# Nanobody interface with a winged helix-turn-helix domain-containing protein

This site on a winged helix-turn-helix domain-containing protein posed a mixed chemical problem. It offered a strand edge with backbone groups available for hydrogen bonding, nonpolar side chains on a neighbouring helix and loop, and charged residues scattered among them. A nanobody had to cover this surface while compensating for the water it displaced from polar groups.

Target sequence: MEKATEIKLTKSEQRVFDYMVQFGSITSLEAITDLGNTRLSATIFTLKKKGVVIGGETITVTNRFKEKRYVKRYYIG

Starting nanobody sequence: EVQLLESGGGEVQPGGSLRLSCAASGFSIEDYILSWYRQAPGKQREWVSVIDGNDRTRYAESVKGRFTISRDNAKNTLYLQMSSLRAEDTAVYYCTSISMKVSSSGILSSYWGQGTLVTVKP

Backbone model:
Amino acid sequence: MEKATEIKLTKSEQRVFDYMVQFGSITSLEAITDLGNTRLSATIFTLKKKGVVIGGETITVTNRFKEKRYVKRYYIG
Amino acid sequence: EVQLLESGGGEVQPGGSLRLSCAASGFSIEDYILSWYRQAPGKQREWVSVIDGNDRTRYAESVKGRFTISRDNAKNTLYLQMSSLRAEDTAVYYCTSISMKVSSSGILSSYWGQGTLVTVKP
Repeated sequence: MEKATEIKLTKSEQRVFDYMVQFGSITSLEAITDLGNTRLSATIFTLKKKGVVIGGETITVTNRFKEKRYVKRYYIG
Repeated sequence: EVQLLESGGGEVQPGGSLRLSCAASGFSIEDYILSWYRQAPGKQREWVSVIDGNDRTRYAESVKGRFTISRDNAKNTLYLQMSSLRAEDTAVYYCTSISMKVSSSGILSSYWGQGTLVTVKP
């Protein structure tokens, strides 16, 4: 016996989900530049509450001044 | 009718190996993100591993290097190869799926199996 659950997403949630499916992950910079979403962590929070399993990791990026910056990267799973 | 059916559970000694299978019917697994979860008695259900439609895999830190998720699209079956098993791996293991496409109505479909018991003796 299967148990089917339908999870209804808002447009913002749908865009973030689709991005993670297509590209494997999403960062806040990508959310802003590619989706116009300035509240990625809130969108990730509501996706998790709805039952989408989302992990996160901190990655290091280097800016043009050779300074290390730390960003959160989210992925399904 | 949609179904996920787990098999392969059983009793093993510490350090042993088991391979879990999850046969899917009613949908093609290649269109879904597939996961394993487990739940030990009295504990919350926890995520174990995931494989997506591009065969990207991730694992919970507690199982990295010991468990391998894989799938066979031709057999419509998800696998979890477990090795170096420990008492803390004792749990009911569930396979799950979530569609990679959100419907035009904004809806994702998710399916869960009934679970298969893995017991690692103390």

All structures and binding effects described here were computed rather than measured. Numbering is sequential along each chain and follows no antibody scheme, and residues belong to the binder unless marked as the target's. Each mutant was made from, and compared with, the best design up to that point, called the baseline.

In the starting model, CDR3 ran alongside the target's N-terminal strand, with G106, L108, S110 and framework W112 pairing backbone to backbone with target L9, I7, T5 and K3. M100 and V102 lay against the target helix, while CDR1, CDR2 and framework Y37 and W47 covered the area around target V53 and Y75 to G77.

## CDR3 and the target's C-terminal end

For the I33V/S105G/Y111K mutant, predicted binding deteriorated sharply, and the starting design remained the baseline. I33 had rested against target I76 and Y111 against target A4, while S105 only grazed target K8. The mutant could not be placed reliably on the target. Shortening one nonpolar side chain and exchanging an aromatic ring for a charge may have weakened both packing contacts, and glycine may have loosened the loop, but these effects could not be separated.

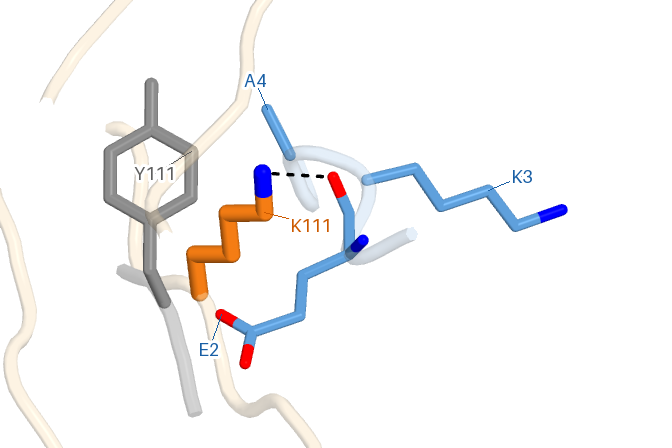
Binder change Y111K is shown near target E2, K3 and A4, with the old side chain in gray, the new one in orange and target residues in blue. Here and below, any dashes link polar atoms that lie close in one sampled model; a bond that most other predictions lack is treated as absent in the text.

Carrying I98L/S110L, the modelled complex appeared more stable than the baseline, and both changes were carried forward. I98 had contacted target V52, whereas L98 lay against target F17. Leucine branches one carbon farther from the backbone than isoleucine, which may have suited the approach to that ring. L110 kept the backbone hydrogen bond that serine had made to target T5, and elsewhere R56 gained contact with target G24. Neither change was tested alone.

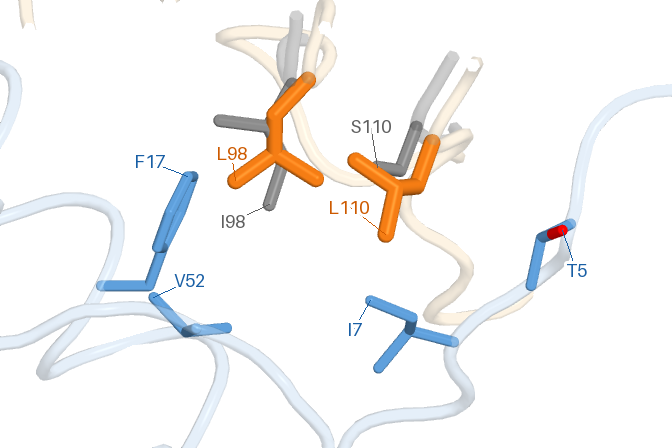
Binder changes I98L/S110L are shown with target T5, I7, F17 and V52.

Per the model, R58D/S99W greatly lowered affinity, and it was dropped. In the baseline, R58 lay against target Y75 and S99 only brushed target F17; no dependable arrangement emerged for the mutant. Aspartate reversed the charge at 58 and removed the long side chain that can lie along an aromatic ring. Tryptophan may also have been too bulky for the space at 99.

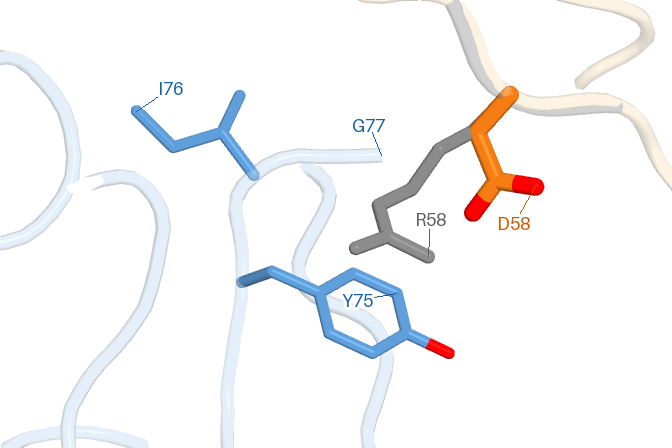
Binder change R58D is laid onto the earlier design's pose beside target Y75, I76 and G77.

Predicted binding also fell steeply for I33L/R58W/L98D, leaving the baseline in place. Beforehand, I33 had touched target F17 and I76, R58 target Y75, and L98 target F17. The mutant's position was too uncertain to assign contacts. Aspartate at 98 was a plausible liability, since burying a carboxylate against phenylalanine strips away its water without supplying a polar partner, although the new shapes at 33 and 58 could also have contributed.

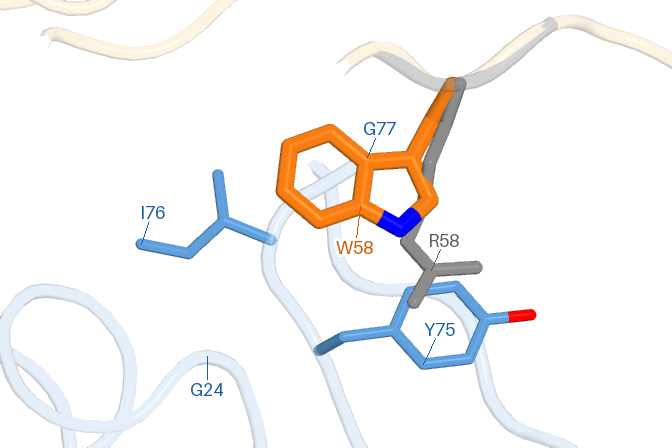
Binder change R58W is superimposed on the earlier design's pose with target G24, Y75, I76 and G77.

## The strand edge and the CDR3 tip

With R58I/I107F/L108K, the computed complex appeared far less stable than the baseline, and the changes were discarded. L108 had done two jobs, pairing its backbone with target I7 and setting its side chain against target L9 and F17. I107 had leaned on target E6, and R58 on target Y75. The model found no convincing placement for the mutant. Lysine could in principle keep the backbone bond, but it would bring a charge into a nonpolar spot. That cost could not be distinguished from losing R58 or enlarging residue 107.

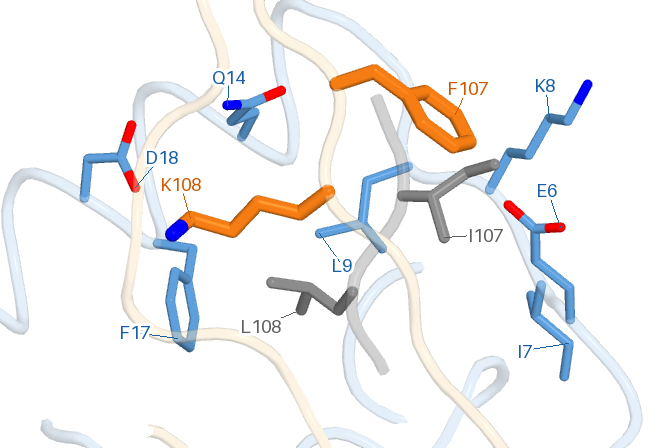
Binder changes I107F/L108K are shown with target E6 to L9, Q14, F17 and D18.

The model indicated that R56H/G106P lowered affinity, so it was not kept. R56 had donated a hydrogen bond to the backbone of target V21 and contacted target G24, but the shorter histidine lost the bond and scarcely reached that glycine. P106 preserved the backbone bond to target L9 and added packing against target L9 and Q14. Meanwhile, V102 lost its contacts with target L9, Q14 and F17, suggesting that the proline gained its contacts at a neighbour's expense.

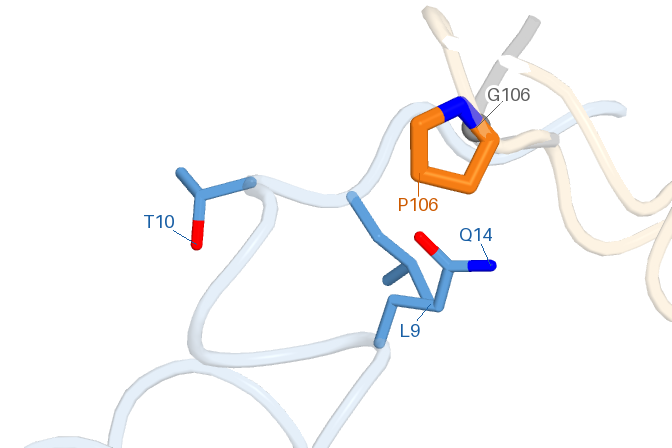
Binder change G106P is shown beside target L9, T10 and Q14.

For Y32L/V102P, predicted binding stayed about the same, as did the baseline. Neither residue at 32 made a lasting target contact. P102 gave up valine's packing on target L9, Q14 and F17, but M100 moved from target V21 to target Q14, and the G106 backbone gained a hydrogen bond to that same glutamine. The loop seemed to have traded one set of contacts for another of similar value.

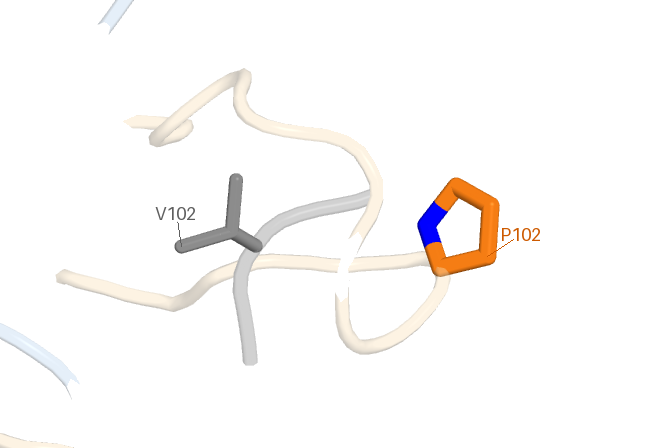
Binder change V102P is shown with the old binder laid onto the new pose and no target residue close enough to be drawn.

## The helix face and CDR2

Carrying I33F/S109E, the modelled complex appeared about as stable as the baseline, and neither change was adopted. F33 retained isoleucine's contacts with target F17 and I76 and also reached target V21. Serine at 109 had only skimmed target T5, whereas glutamate placed a negative charge near target E6. R56 also lost contact with target G24. Extra packing and charge repulsion may have cancelled, or each may have mattered little.

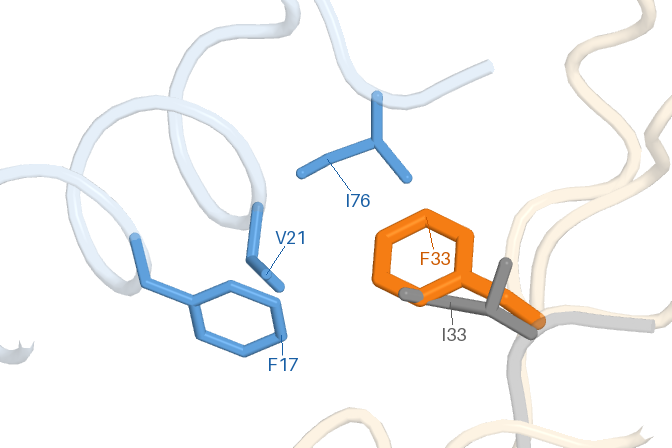
Binder change I33F is shown with target F17, V21 and I76.

Per the model, L98I/S99T/M100L reduced affinity, and it was set aside. Returning to isoleucine at 98 removed the contact with target F17 and left no steady replacement. T99 remained at the fringe of that ring, as serine had been, and L100 met target V21 as methionine had. R56 picked up a contact with target F23. The loss at 98 was the most visible explanation and agreed with the earlier result for I98L/S110L, though the other changes may have shared the cost.

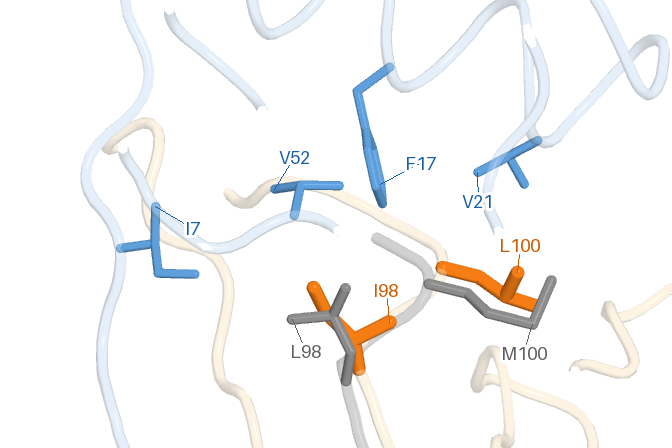
Binder changes L98I/M100L are shown with target I7, F17, V21 and V52.

For V50M/D52M, predicted binding improved, and this mutant became the baseline. D52 had made no consistent contact, whereas M52 settled against target V21. Position 50 went from packing on target G77 to only light contact with target I76 and G77. The contacts therefore pointed toward 52, where a flexible nonpolar chain replaced a charge near a hydrophobic surface, but the pair did not isolate that effect.

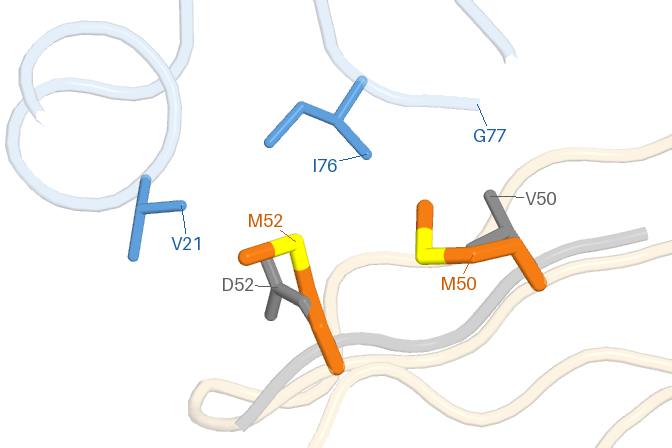
Binder changes V50M/D52M are shown with target V21, I76 and G77.

With R56N/R58G/L98D, the computed complex appeared much less stable than the new baseline, and the mutant was rejected. R56 had contacted target G24, R58 target Y75 and G77, and L98 target F17. No trustworthy bound structure was obtained afterwards. Removing both long CDR2 side chains while introducing a carboxylate beside the helix probably undermined separate parts of the interface at once.

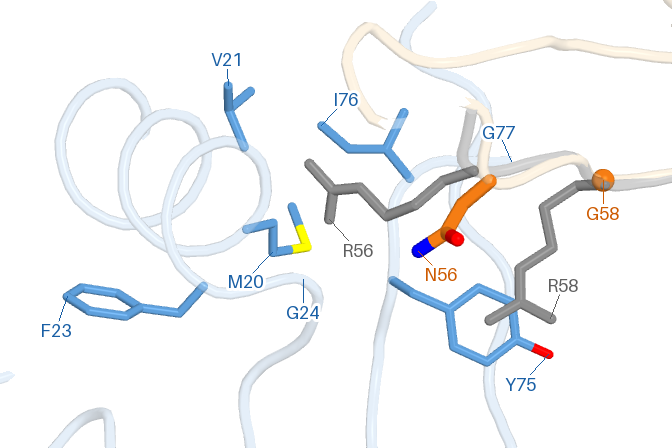
Binder changes R56N/R58G are laid onto the earlier design's pose near target M20, V21, F23, G24 and Y75 to G77.

According to the model, M52Y/G106L left affinity roughly unaltered, and the baseline was retained. Tyrosine at 52 contacted target I76 in place of target V21. L106 kept the backbone bond to target L9 and added side-chain contacts with target L9, K11 and Q14. Both positions seemed able to accommodate a larger residue, but touching more of the target brought no net predicted gain.

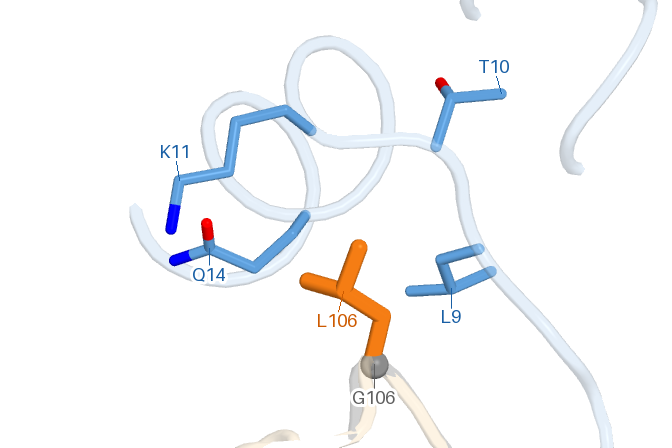
Binder change G106L is shown with target L9, T10, K11 and Q14.

For M52D/M100L/L110S, predicted binding deteriorated, and the changes were not kept. Aspartate at 52 again made no steady contact, giving up methionine's packing on target V21. L100 still touched that valine, and S110 still paired with the backbone of target T5. This supported a nonpolar residue at 52, although any cost from the other two changes was not evident in the contacts.

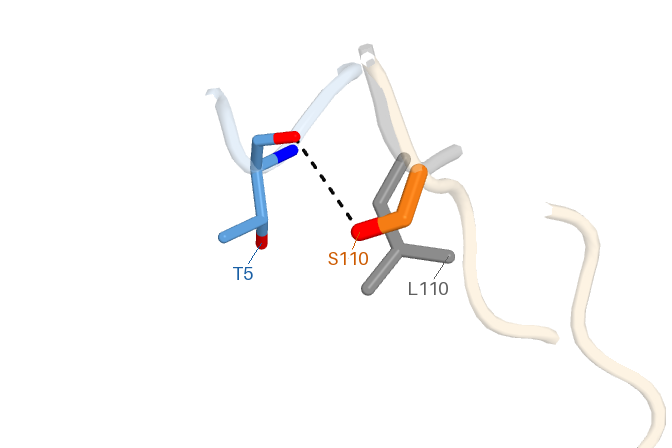
Binder change L110S is shown beside target T5.

## CDR3 side chains along the strand and helix

Carrying S99D/V102P/S109R, the modelled complex appeared more stable, and all three changes entered the baseline. Where serine had hardly reached target T5, R109 formed a salt bridge with target E6. Side chains on paired strands lie close together, so complementary charges there offered a likely explanation. P102 maintained valine's packing on target Q14 and F17, unlike the proline in Y32L/V102P, and D99 stayed in marginal contact with target F17.

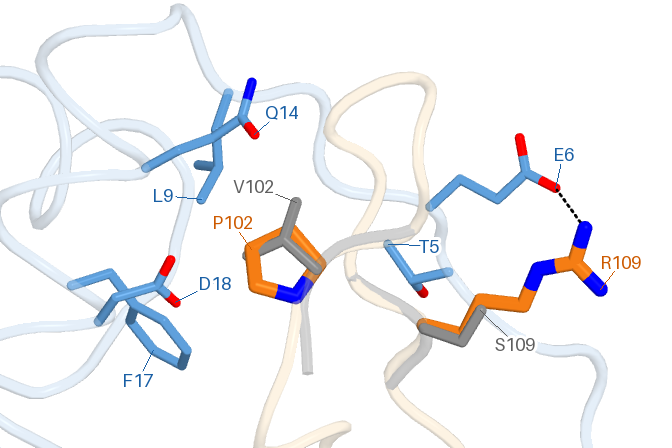
Binder changes V102P/S109R are shown with target T5, E6, L9, Q14, F17 and D18.

Per the model, P102K/R109N lowered affinity, and it was discarded. Neutral, shorter N109 lost the salt bridge and only grazed target T5 and E6, while K102 failed to retain proline's contacts with target Q14 and F17. R56 also lost its hydrogen bonds to the backbone of target M20 and V21. New contacts from M100 to target F17 and from S103 to target D18 apparently did not compensate.

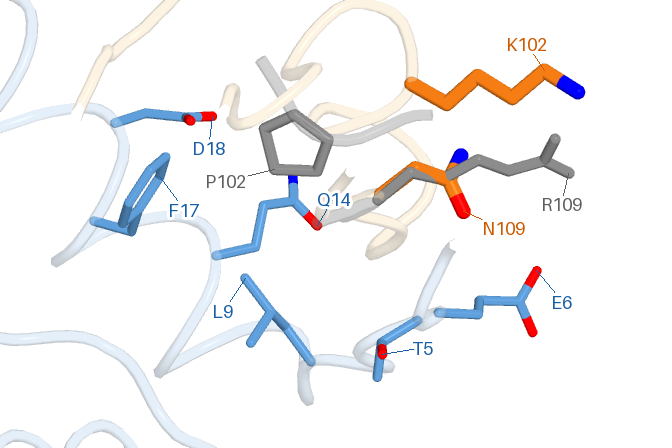
Binder changes P102K/R109N are shown with target T5, E6, L9, Q14, F17 and D18.

For S103A/R109L, predicted binding weakened, and the baseline stood. L109 touched target E6 but could not pair with its charge. A103 made a backbone hydrogen bond to target Q14, which serine had only brushed, and W112 gained a hydrogen bond to target T5. However, I33 and P102 lost contact with target F17, and Y37 with target V53. The result again fitted a useful salt bridge at 109, though the lost packing may also have mattered.

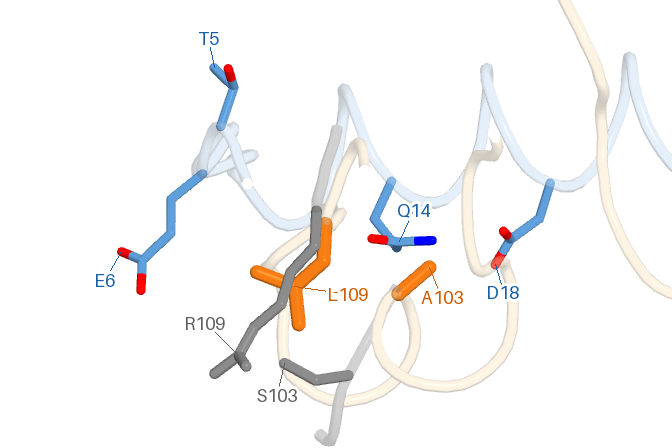
Binder changes S103A/R109L are shown with target T5, E6, Q14 and D18.

## The whole interface

The best design carried V50M/D52M/I98L/S99D/V102P/S109R/S110L. It was predicted to bind far better than the starting nanobody, and its interface was modelled with confidence.

Final sequence: EVQLLESGGGEVQPGGSLRLSCAASGFSIEDYILSWYRQAPGKQREWVSMIMGNDRTRYAESVKGRFTISRDNAKNTLYLQMSSLRAEDTAVYYCTSLDMKPSSSGILRLYWGQGTLVTVKP

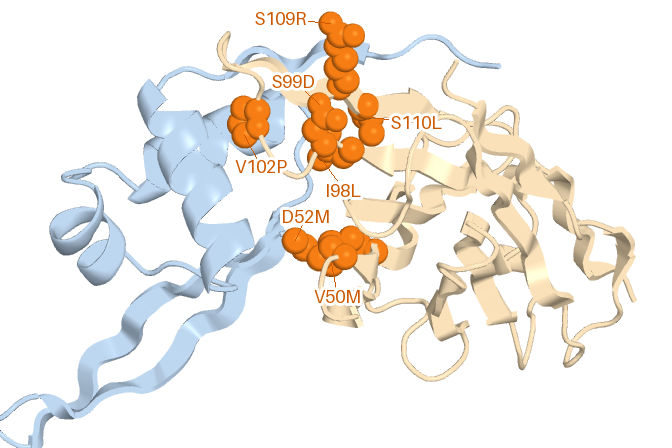
The whole final complex is shown with the target in pale blue, the binder in pale orange and side chains that differ from the start as orange spheres.

The predictions favored a CDR3 that paired with the target strand, using the backbones of 106, 108 and 110 to meet target L9, I7 and T5. The bonds at 106 and 110 survived different side chains. At 109, arginine opposite target E6 was preferred, and both mutants that removed it fared worse.

Around target F17, V21 and I76, the predictions favored nonpolar coverage from I33, M50, M52, L98, M100, P102 and L108, with Y37 and W47 on target V53 and Y111 on target A4. They also favored keeping the long CDR2 arginines, R56 for hydrogen bonds to the backbone of target M20 and V21, and R58 for packing and hydrogen bonding with target Y75. Every mutant that replaced R58 fared far worse, although each carried other changes too.

With the same caution about combined changes, the predictions argued against replacing those arginines, or putting aspartate at 52 or 98 or lysine at 102, 108 or 111. They favored keeping these packing positions uncharged and placing charge where the target offered a partner.